The target is a DUF2190 family protein from Alphaproteobacteria.

Target sequence: MAIPPVSYSRDTPKGYPGMIATTEPHHIISMVVAQASANIPFGRGVLFGTVEDTVALPTAIGKFAGVAVVDRTIPHEQGEAYKPFDQISVMKNGTIWVTALVAVAQGDDVYMTPTGTFTNVSNSDANQLLVGAEWATVTSGANQLAKLRLGVTK

Starting binder sequence: SERRRLRREIRNLQDEQEAYVRDHREIMRELREAGNYELAAEFQEAFEKVMRSYQREMRRLQERLRAA

Folding the sequences together gives this model.
């Protein structure tokens, strides 16, 4: 397998999906990717699985566990994602870079799609409101990197 | 104006739907390549439900735009 000699590296760019966004206190837990999960890209939302200490990429609305934190020890061939049975770092509280599907404004509510991407609308309740989360960045269009704040008390 | 706001909402919803479709295609490709056909069927079923939701929401916004 050939490694590109001059391409930019997505492993090191400033403001990368799943990168911790601030030095403020955060709470990251260690979990295991469920056997029945799809691969979990960095910066993706995850749900608690049915087996103790597991999480999974969503297929439906469920119990939000947090956001997958980037792990730079994962082999490049794995596609910047955790695979089933990997040990996975999940942020429950803190601020983390993710991709916003649409333009968002600071303080907007956060909704998670049924596959763990993020937006600011409910889409007729197809998207799950993340209670205690808010957008901490303004973006101007689709698929831009944004700061997601988790664990904002009510 | 109300009409301008509704047009922005429609455009945003279209963008979100397009991103969702792209994401779904990538997930399905990965699951099928891994031989995980049972999970692929679950994702496809969820996808179809979400697509119906986008269609309903789009119709609602277009109706509101027409009435504004």
């Amino acid at each position: 397998m050939a490694i590109p000699p001059v391409s930019y590296s997505r492993d090191t760019p400033k403001g990368y999906p799943g990168m911790i966004a601030t030095t403020e206190p955060h709470h990251i837990i260690s979990m295991v990717v469920a056997q029945a999960s799809a691969n979990i890209p960095f910066g993706r939302g995850v749900l608690f699985g049915t087996v103790e200490d597991t999480v999974a990429l969503p297929t439906a609305i469920g119990k939000f566990a947090g956001v997958a934190v980037v792990d730079r020890t994962i082999p490049h061939e794995q596609g910047e994602a955790y695979k089933p049975f990997d040990q996975i770092s999940v942020m429950k509280n803190g601020t983390i870079w993710v991709t916003a599907l649409v333009a968002v404004a600071q303080g907007d509510d956060v909704y998670m799609t049924p596959t763990g991407t993020f937006t600011n609308v409910s889409n007729s309740d197809a998207n799950q409101l993340l209670v205690g989360a808010e957008w901490a960045t303004v973006t101007s269009g689709a698929n831009q990197l944004a700061k997601l704040r988790l664990g904002v008390t009510k | 104006s109300e009409r301008r706001r509704l047009r922005r909402e429609i455009r945003n919803l279209q963008d979100e739907q397009e991103a969702y479709v792209r994401d779904h295609r990538e997930i399905m490709r990965e699951l099928r390549e891994a031989g995980n056909y049972e999970l692929a069927a679950e994702f496809q079923e969820a996808f179809e439900k979400v697509m119906r939701s986008y269609q309903r929401e789009m119709r609602r916004l277009q109706e509101r735009l027409r009435a504004a």

All structures and binding effects here are predictions from computer-modelled interfaces, not measurements.

## Variant 1

How is the Arg60Lys variant predicted to bind compared with the starting design, its parent?

Prediction: About as tightly, so the parent stays. Arg60, on the binder's second helix, has no stable contact, and lysine only grazes target Ser124. Exchanging positive side chains at this fringe seems to matter little.

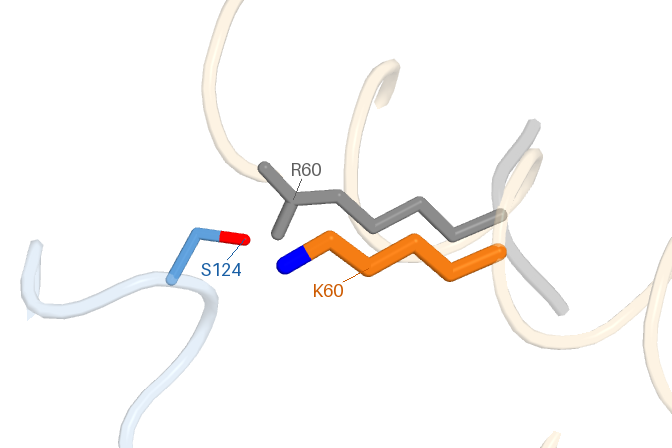
Arg60Lys near target Ser124, with the old side chain gray, the new one orange and target residues blue. These views use one predicted model apiece and draw its polar contacts as dashes; the discussion ignores those that don't recur across predictions.

## Variant 2

Does Asn36Leu/Phe43Ile/Ala46Phe compromise predicted binding?

Prediction: No, it is a large improvement and becomes the parent. In the binder's loop, Leu36 reaches target Ala36, where asparagine had no steady contact. On the second helix, Phe43 lay against target Ala38, Leu57, Thr59 and Thr115, while the smaller Ile43 keeps only Thr59. Ala46 merely brushed Thr59, but Phe46 covers target Ala60 and Pro114.

Moving the aromatic bulk a turn along the helix may fit this largely nonpolar patch better, though no single substitution can take the credit.

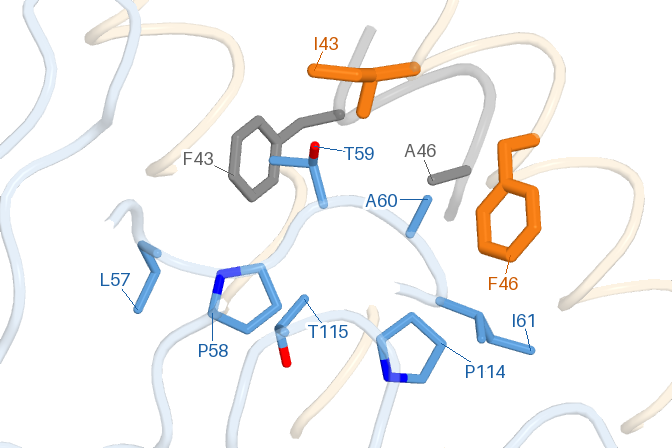
Phe43Ile and Ala46Phe beside target Leu57, Thr59, Ala60, Pro114 and Thr115.

## Variant 3

Is Ile27Arg/Leu36Asp/Ile43Arg likely to hurt the interaction?

Prediction: No, it probably stays about the same, and the parent is kept. The binder does adopt a different pose. Position 27, on the first helix, leaves target Ala38, Leu57 and Thr115 for a salt bridge with Asp86, close to the like-charged Lys83. Asp36 loses target Ala36, and Arg43 trades target Thr59 for glancing contact with Phe85 and Gln87. The tie therefore does not show that the original patch accepts charges.

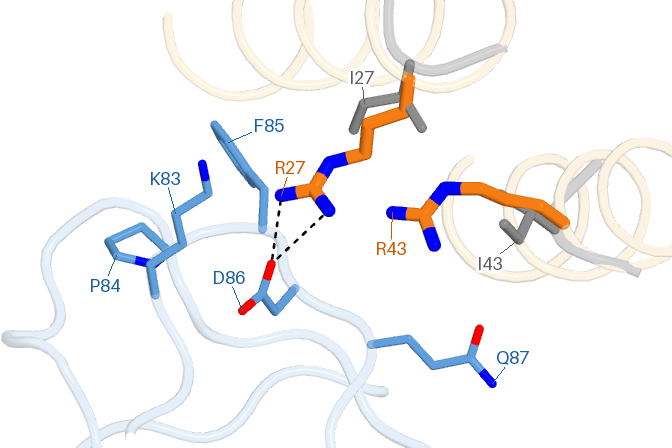
Ile27Arg and Ile43Arg near target Lys83, Phe85, Asp86 and Gln87, with the old binder laid onto the new pose.

## Variant 4

Would Ala34Arg be expected to loosen the binder's hold?

Prediction: Unlikely; the hold probably tightens, and this variant becomes the parent. Ala34, at the end of the first helix, had no steady partner. Arginine hydrogen-bonds to the backbone of target Gln35 and Ser37. Its reach and hydrogen-bond donors plausibly suit this loop, outweighing the lost contact between binder Leu36 and target Ala36.

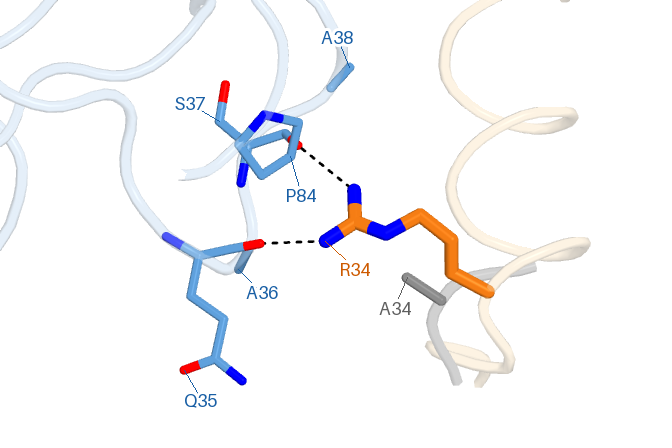
Ala34Arg beside target Gln35, Ala36 and Ser37.

## Variant 5

Is Arg34Gln/Leu39Val/Glu57Arg expected to keep, gain or lose binding?

Prediction: Likely to lose a great deal, so the parent stays. Arg34 bonded to the target backbone, while on the second helix Leu39 skimmed target Ala36 and Glu57 hydrogen-bonded to target Ser124. The variant has no reliable modelled placement. Disturbing polar contacts at both ends of the interface may be responsible.

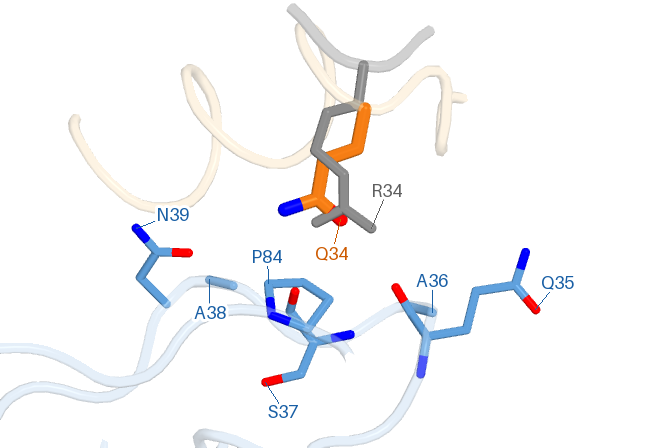
Arg34Gln near target Gln35 and Ser37, with the variant laid onto the parent's pose.

## Variant 6

How is Arg34Ala/Ile43Tyr/Phe46Asp predicted to bind compared with the parent?

Prediction: More weakly, and it is set aside. Ala34 gives up the backbone hydrogen bonds, undoing the earlier gain. Tyr43 keeps target Thr59 and adds Thr115, but Asp46 only brushes Thr59 and Ala60, where phenylalanine covered Ala60 and Pro114. A short, charged side chain probably suits that surface poorly, although the reversal at 34 could explain the loss by itself.

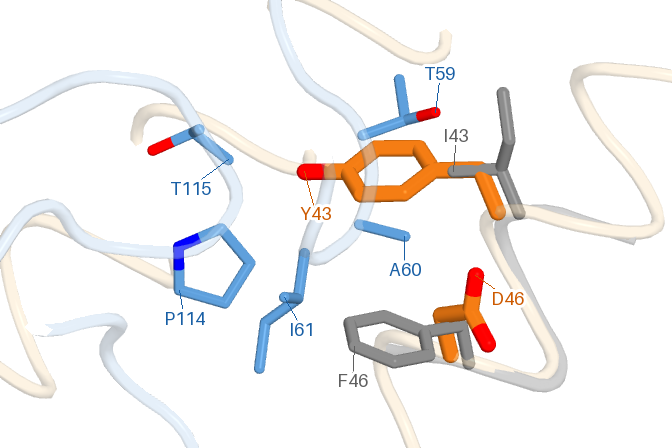
Phe46Asp and Ile43Tyr beside target Thr59, Ala60, Pro114 and Thr115.

## Variant 7

Does Tyr20Thr/Glu30Asn compromise predicted binding?

Prediction: Yes, severely, and the parent stays. Both positions are on the first helix. Tyr20 rested on target Pro114 and Thr115, which threonine no longer engages. Asn30 preserves glutamate's packing and backbone hydrogen bond with target Asn39 but loses Ala38. The missing aromatic ring seems the likelier cause, though it is not tested alone.

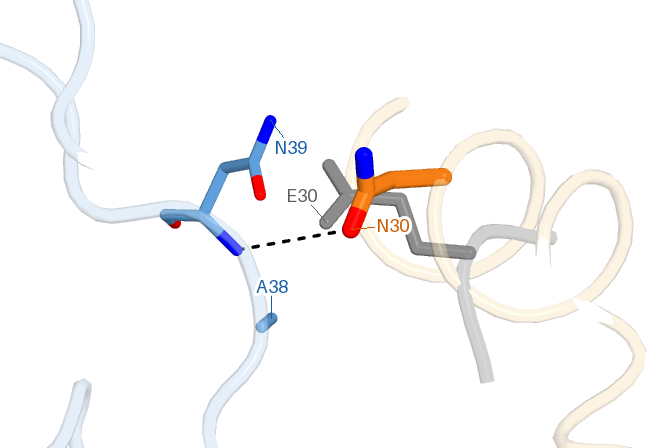
Glu30Asn beside target Ala38 and Asn39.

## Variant 8

Is Asp15Phe likely to hurt the interaction?

Prediction: No, it is probably much the same, so the parent is kept. From the first helix, both side chains lie against target Ala142. The ring finds no additional partner, suggesting that extra hydrophobic bulk offers little here.

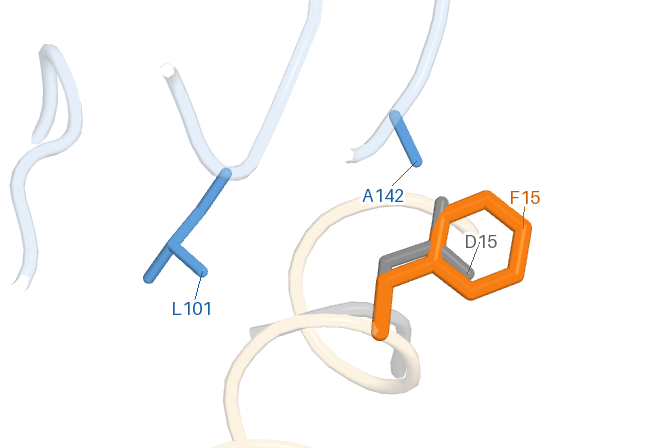
Asp15Phe near target Leu101 and Ala142.

## Variant 9

Would Ile43Leu be expected to loosen the binder's hold?

Prediction: Yes, greatly, and Ile43 stays. Leucine touches target Thr59 just as isoleucine did. Binder Ile27 loses Thr59, while binder Ser53 and Glu57 gain contacts around target Asn123. The altered branching may shift how the helices sit, but the contacts do not explain so large a loss.

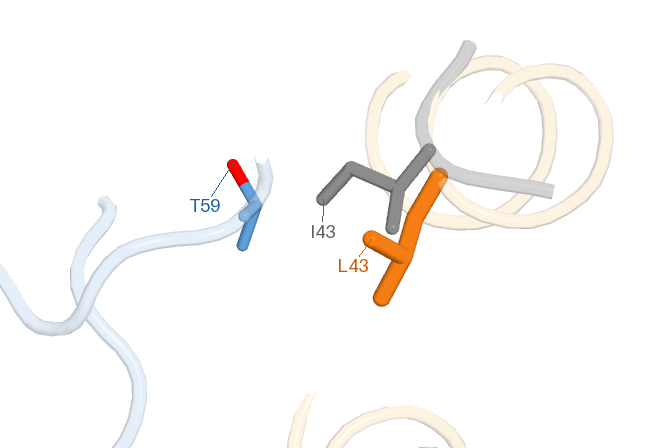
Ile43Leu beside target Thr59.

## Variant 10

Is Arg22Glu expected to keep, gain or lose binding?

Prediction: Likely to keep it, leaving the parent unchanged. Arg22, on the first helix, only grazes target Asn143, and glutamate has no lasting contact. The position appears too peripheral for its charge to matter.

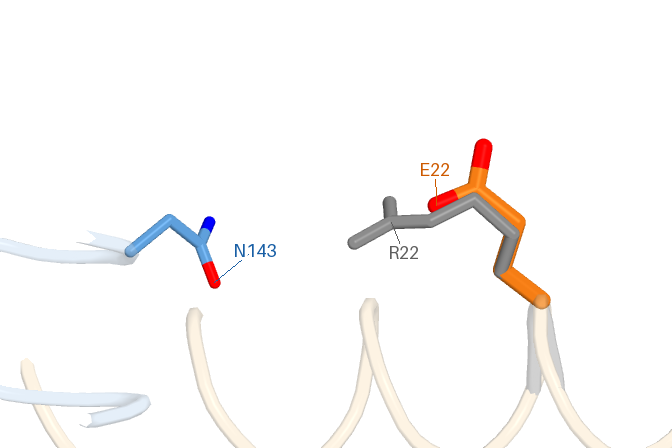
Arg22Glu near target Asn143.

## Variant 11

How is Ala19Leu/Ile43Leu/Tyr54Phe predicted to bind compared with the parent?

Prediction: Far more weakly, so the parent stays. On the first helix, Leu19 presses against target Leu101 and Asn143, where alanine just brushed Leu101. On the second, Leu43 retains target Thr59, and Phe54 retains tyrosine's packing against target Asn123. Binder Ile27 again loses Thr59, and now Ala38 too. Ile43Leu was very costly alone, so the other substitutions need not be at fault.

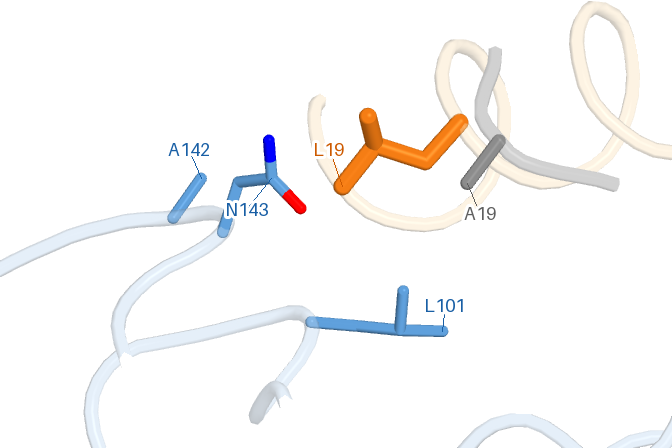
Ala19Leu beside target Leu101, Ala142 and Asn143.

## Variant 12

Does Arg34Gln/Ile43Ser/Glu57Leu compromise predicted binding?

Prediction: Yes, heavily, and it is not carried forward. The substitutions replace the side chains bonding to the target's Gln35 and Ser37 backbone, resting on its Thr59 and bonding to its Ser124. No dependable pose emerges. Serine offers little nonpolar surface and leucine's side chain cannot hydrogen-bond, but the blame cannot be divided.

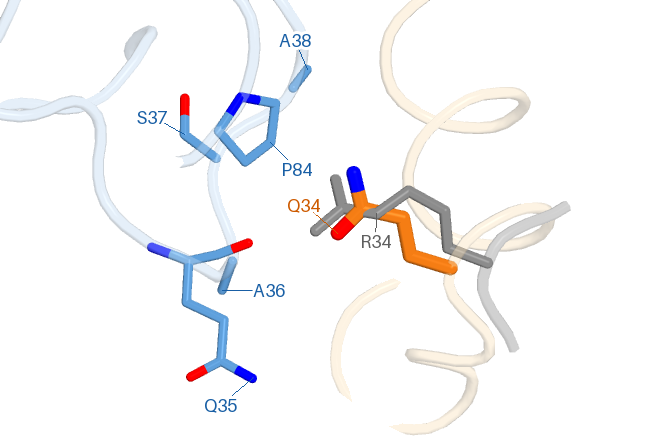
Arg34Gln near target Gln35 and Ser37, with the variant superimposed on the parent's pose.

## Variant 13

Is Glu30Arg/Arg34Glu likely to hurt the interaction?

Prediction: Yes, probably badly, so the parent stays. Arg30 only skims target Ala38 and Asn39, losing glutamate's hydrogen bond to the Asn39 backbone, and Glu34 loses the bonds to target Gln35 and Ser37. Swapping the charges also swaps a hydrogen-bond acceptor and a donor, which likely mismatches the backbone groups this loop presents.

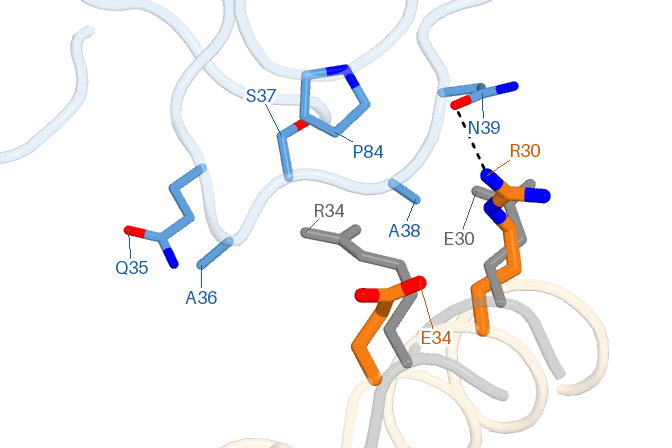
Glu30Arg and Arg34Glu beside target Gln35, Ser37, Ala38 and Asn39.

## Variant 14

Would Ile27Met/Arg34Lys/Val50Ile be expected to loosen the binder's hold?

Prediction: Yes, sharply, and the parent is kept. Ile27 nestled among target Ala38, Leu57, Thr59 and Thr115, Arg34 held the loop backbone, and Val50, on the second helix, lightly touched target Pro114 and Ala126. The variant's position on the target is uncertain. These substitutions preserve general chemistry, so shape may matter at one or more of the sites.

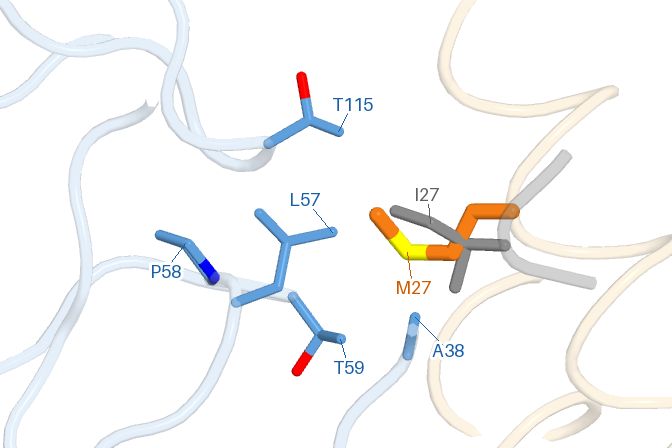
Ile27Met among target Ala38, Leu57, Thr59 and Thr115.

## Variant 15

Is Asn12Phe/Glu16Ile expected to keep, gain or lose binding?

Prediction: Likely to lose much of it, so the parent stays. On the first helix, Asn12 lay against target Val102, while Glu16 touched target Leu101 and hydrogen-bonded to Thr119. The variant cannot be placed with confidence, leaving open whether the bulky ring, the lost bond or their combination is responsible.

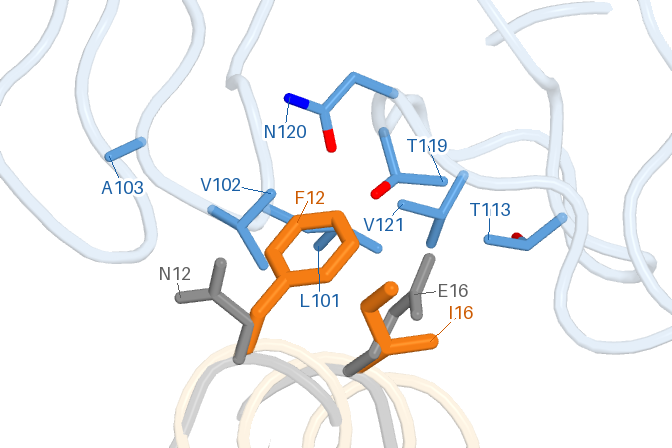
Glu16Ile and Asn12Phe near target Leu101, Val102 and Thr119, with the variant laid onto the parent's pose.

## Variant 16

How is Glu16Ile/Phe46His predicted to bind compared with the parent?

Prediction: More tightly, and it becomes the parent. Ile16 gives up the hydrogen bond to target Thr119 but packs against Leu101, Val102, Thr119 and Val121, a surface that plausibly suits a hydrophobic side chain. His46 keeps target Ala60 and releases Pro114, which binder Val50 now covers. Binder Tyr54 also gains a hydrogen bond to target Asn127.

Neither substitution is isolated, but the tolerance for Ile16 here casts suspicion on Phe12 in the previous variant.

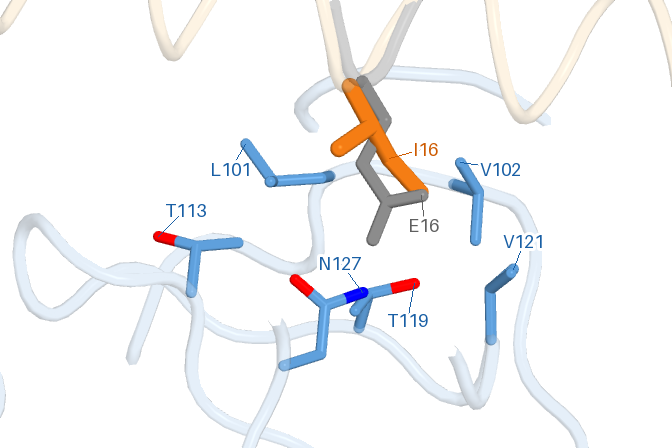
Glu16Ile among target Leu101, Val102, Thr119 and Val121.

## Variant 17

Does Asp23Thr compromise predicted binding?

Prediction: No, it roughly matches the parent, which is kept. On the first helix, Asp23 forms a salt bridge with target Arg44 and hydrogen-bonds to Thr115. Threonine keeps the Thr115 bond and simply packs against Arg44, suggesting the salt bridge is dispensable.

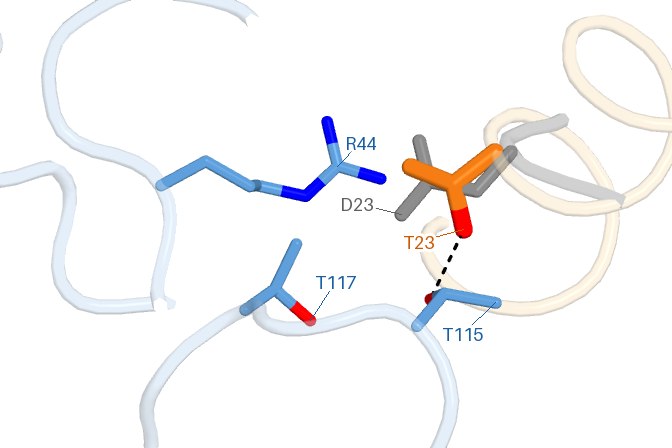
Asp23Thr beside target Arg44 and Thr115.

## What the predictions favor

The best design is variant 16, carrying Glu16Ile/Ala34Arg/Asn36Leu/Phe43Ile/Ala46His. It is predicted to bind far better than the start, with a confidently modelled interface.

Final binder sequence: SERRRLRREIRNLQDIQEAYVRDHREIMRELRERGLYELAAEIQEHFEKVMRSYQREMRRLQERLRAA

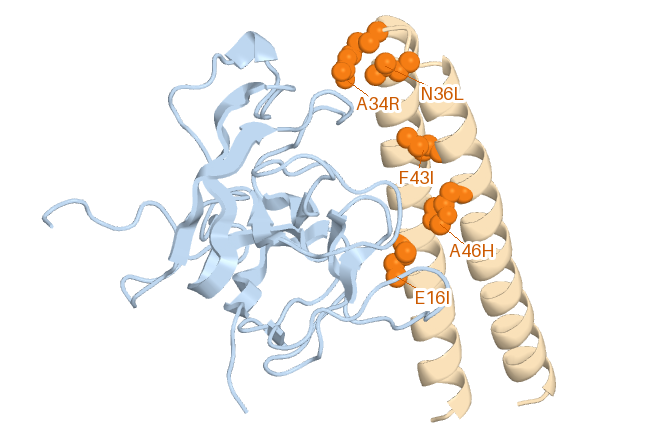
The final complex, with the target pale blue, the binder pale orange and side chains that differ from the start as orange spheres.

The predictions favor nonpolar packing across the middle of the site: binder Tyr20 on target Pro114 and Thr115, Ile27 among Ala38, Leu57, Thr59 and Thr115, and Ile43 on Thr59. They also favor a ring at binder position 46 over target Ala60, and Ile16 on the target patch around Leu101. Of these, only Ile43 is probed alone.

Polar contacts complete the modelled interface. Binder Arg34, the one individually isolated gain, and Glu30 meet the target backbone from Gln35 to Asn39. Aspartate or threonine at 23 bonds to target Thr115, while binder Ser53, Tyr54 and Arg56 engage target Asn123, Asn127 and Asp125, respectively. Binder positions 15, 22 and 60 tolerate the substitutions tried.

The predictions argue most directly against leucine at 43 and against giving up Arg34. With less certainty, they disfavor swapping the charges at 30 and 34, shrinking Tyr20, placing aspartate at 46 or putting a bulky ring at 12.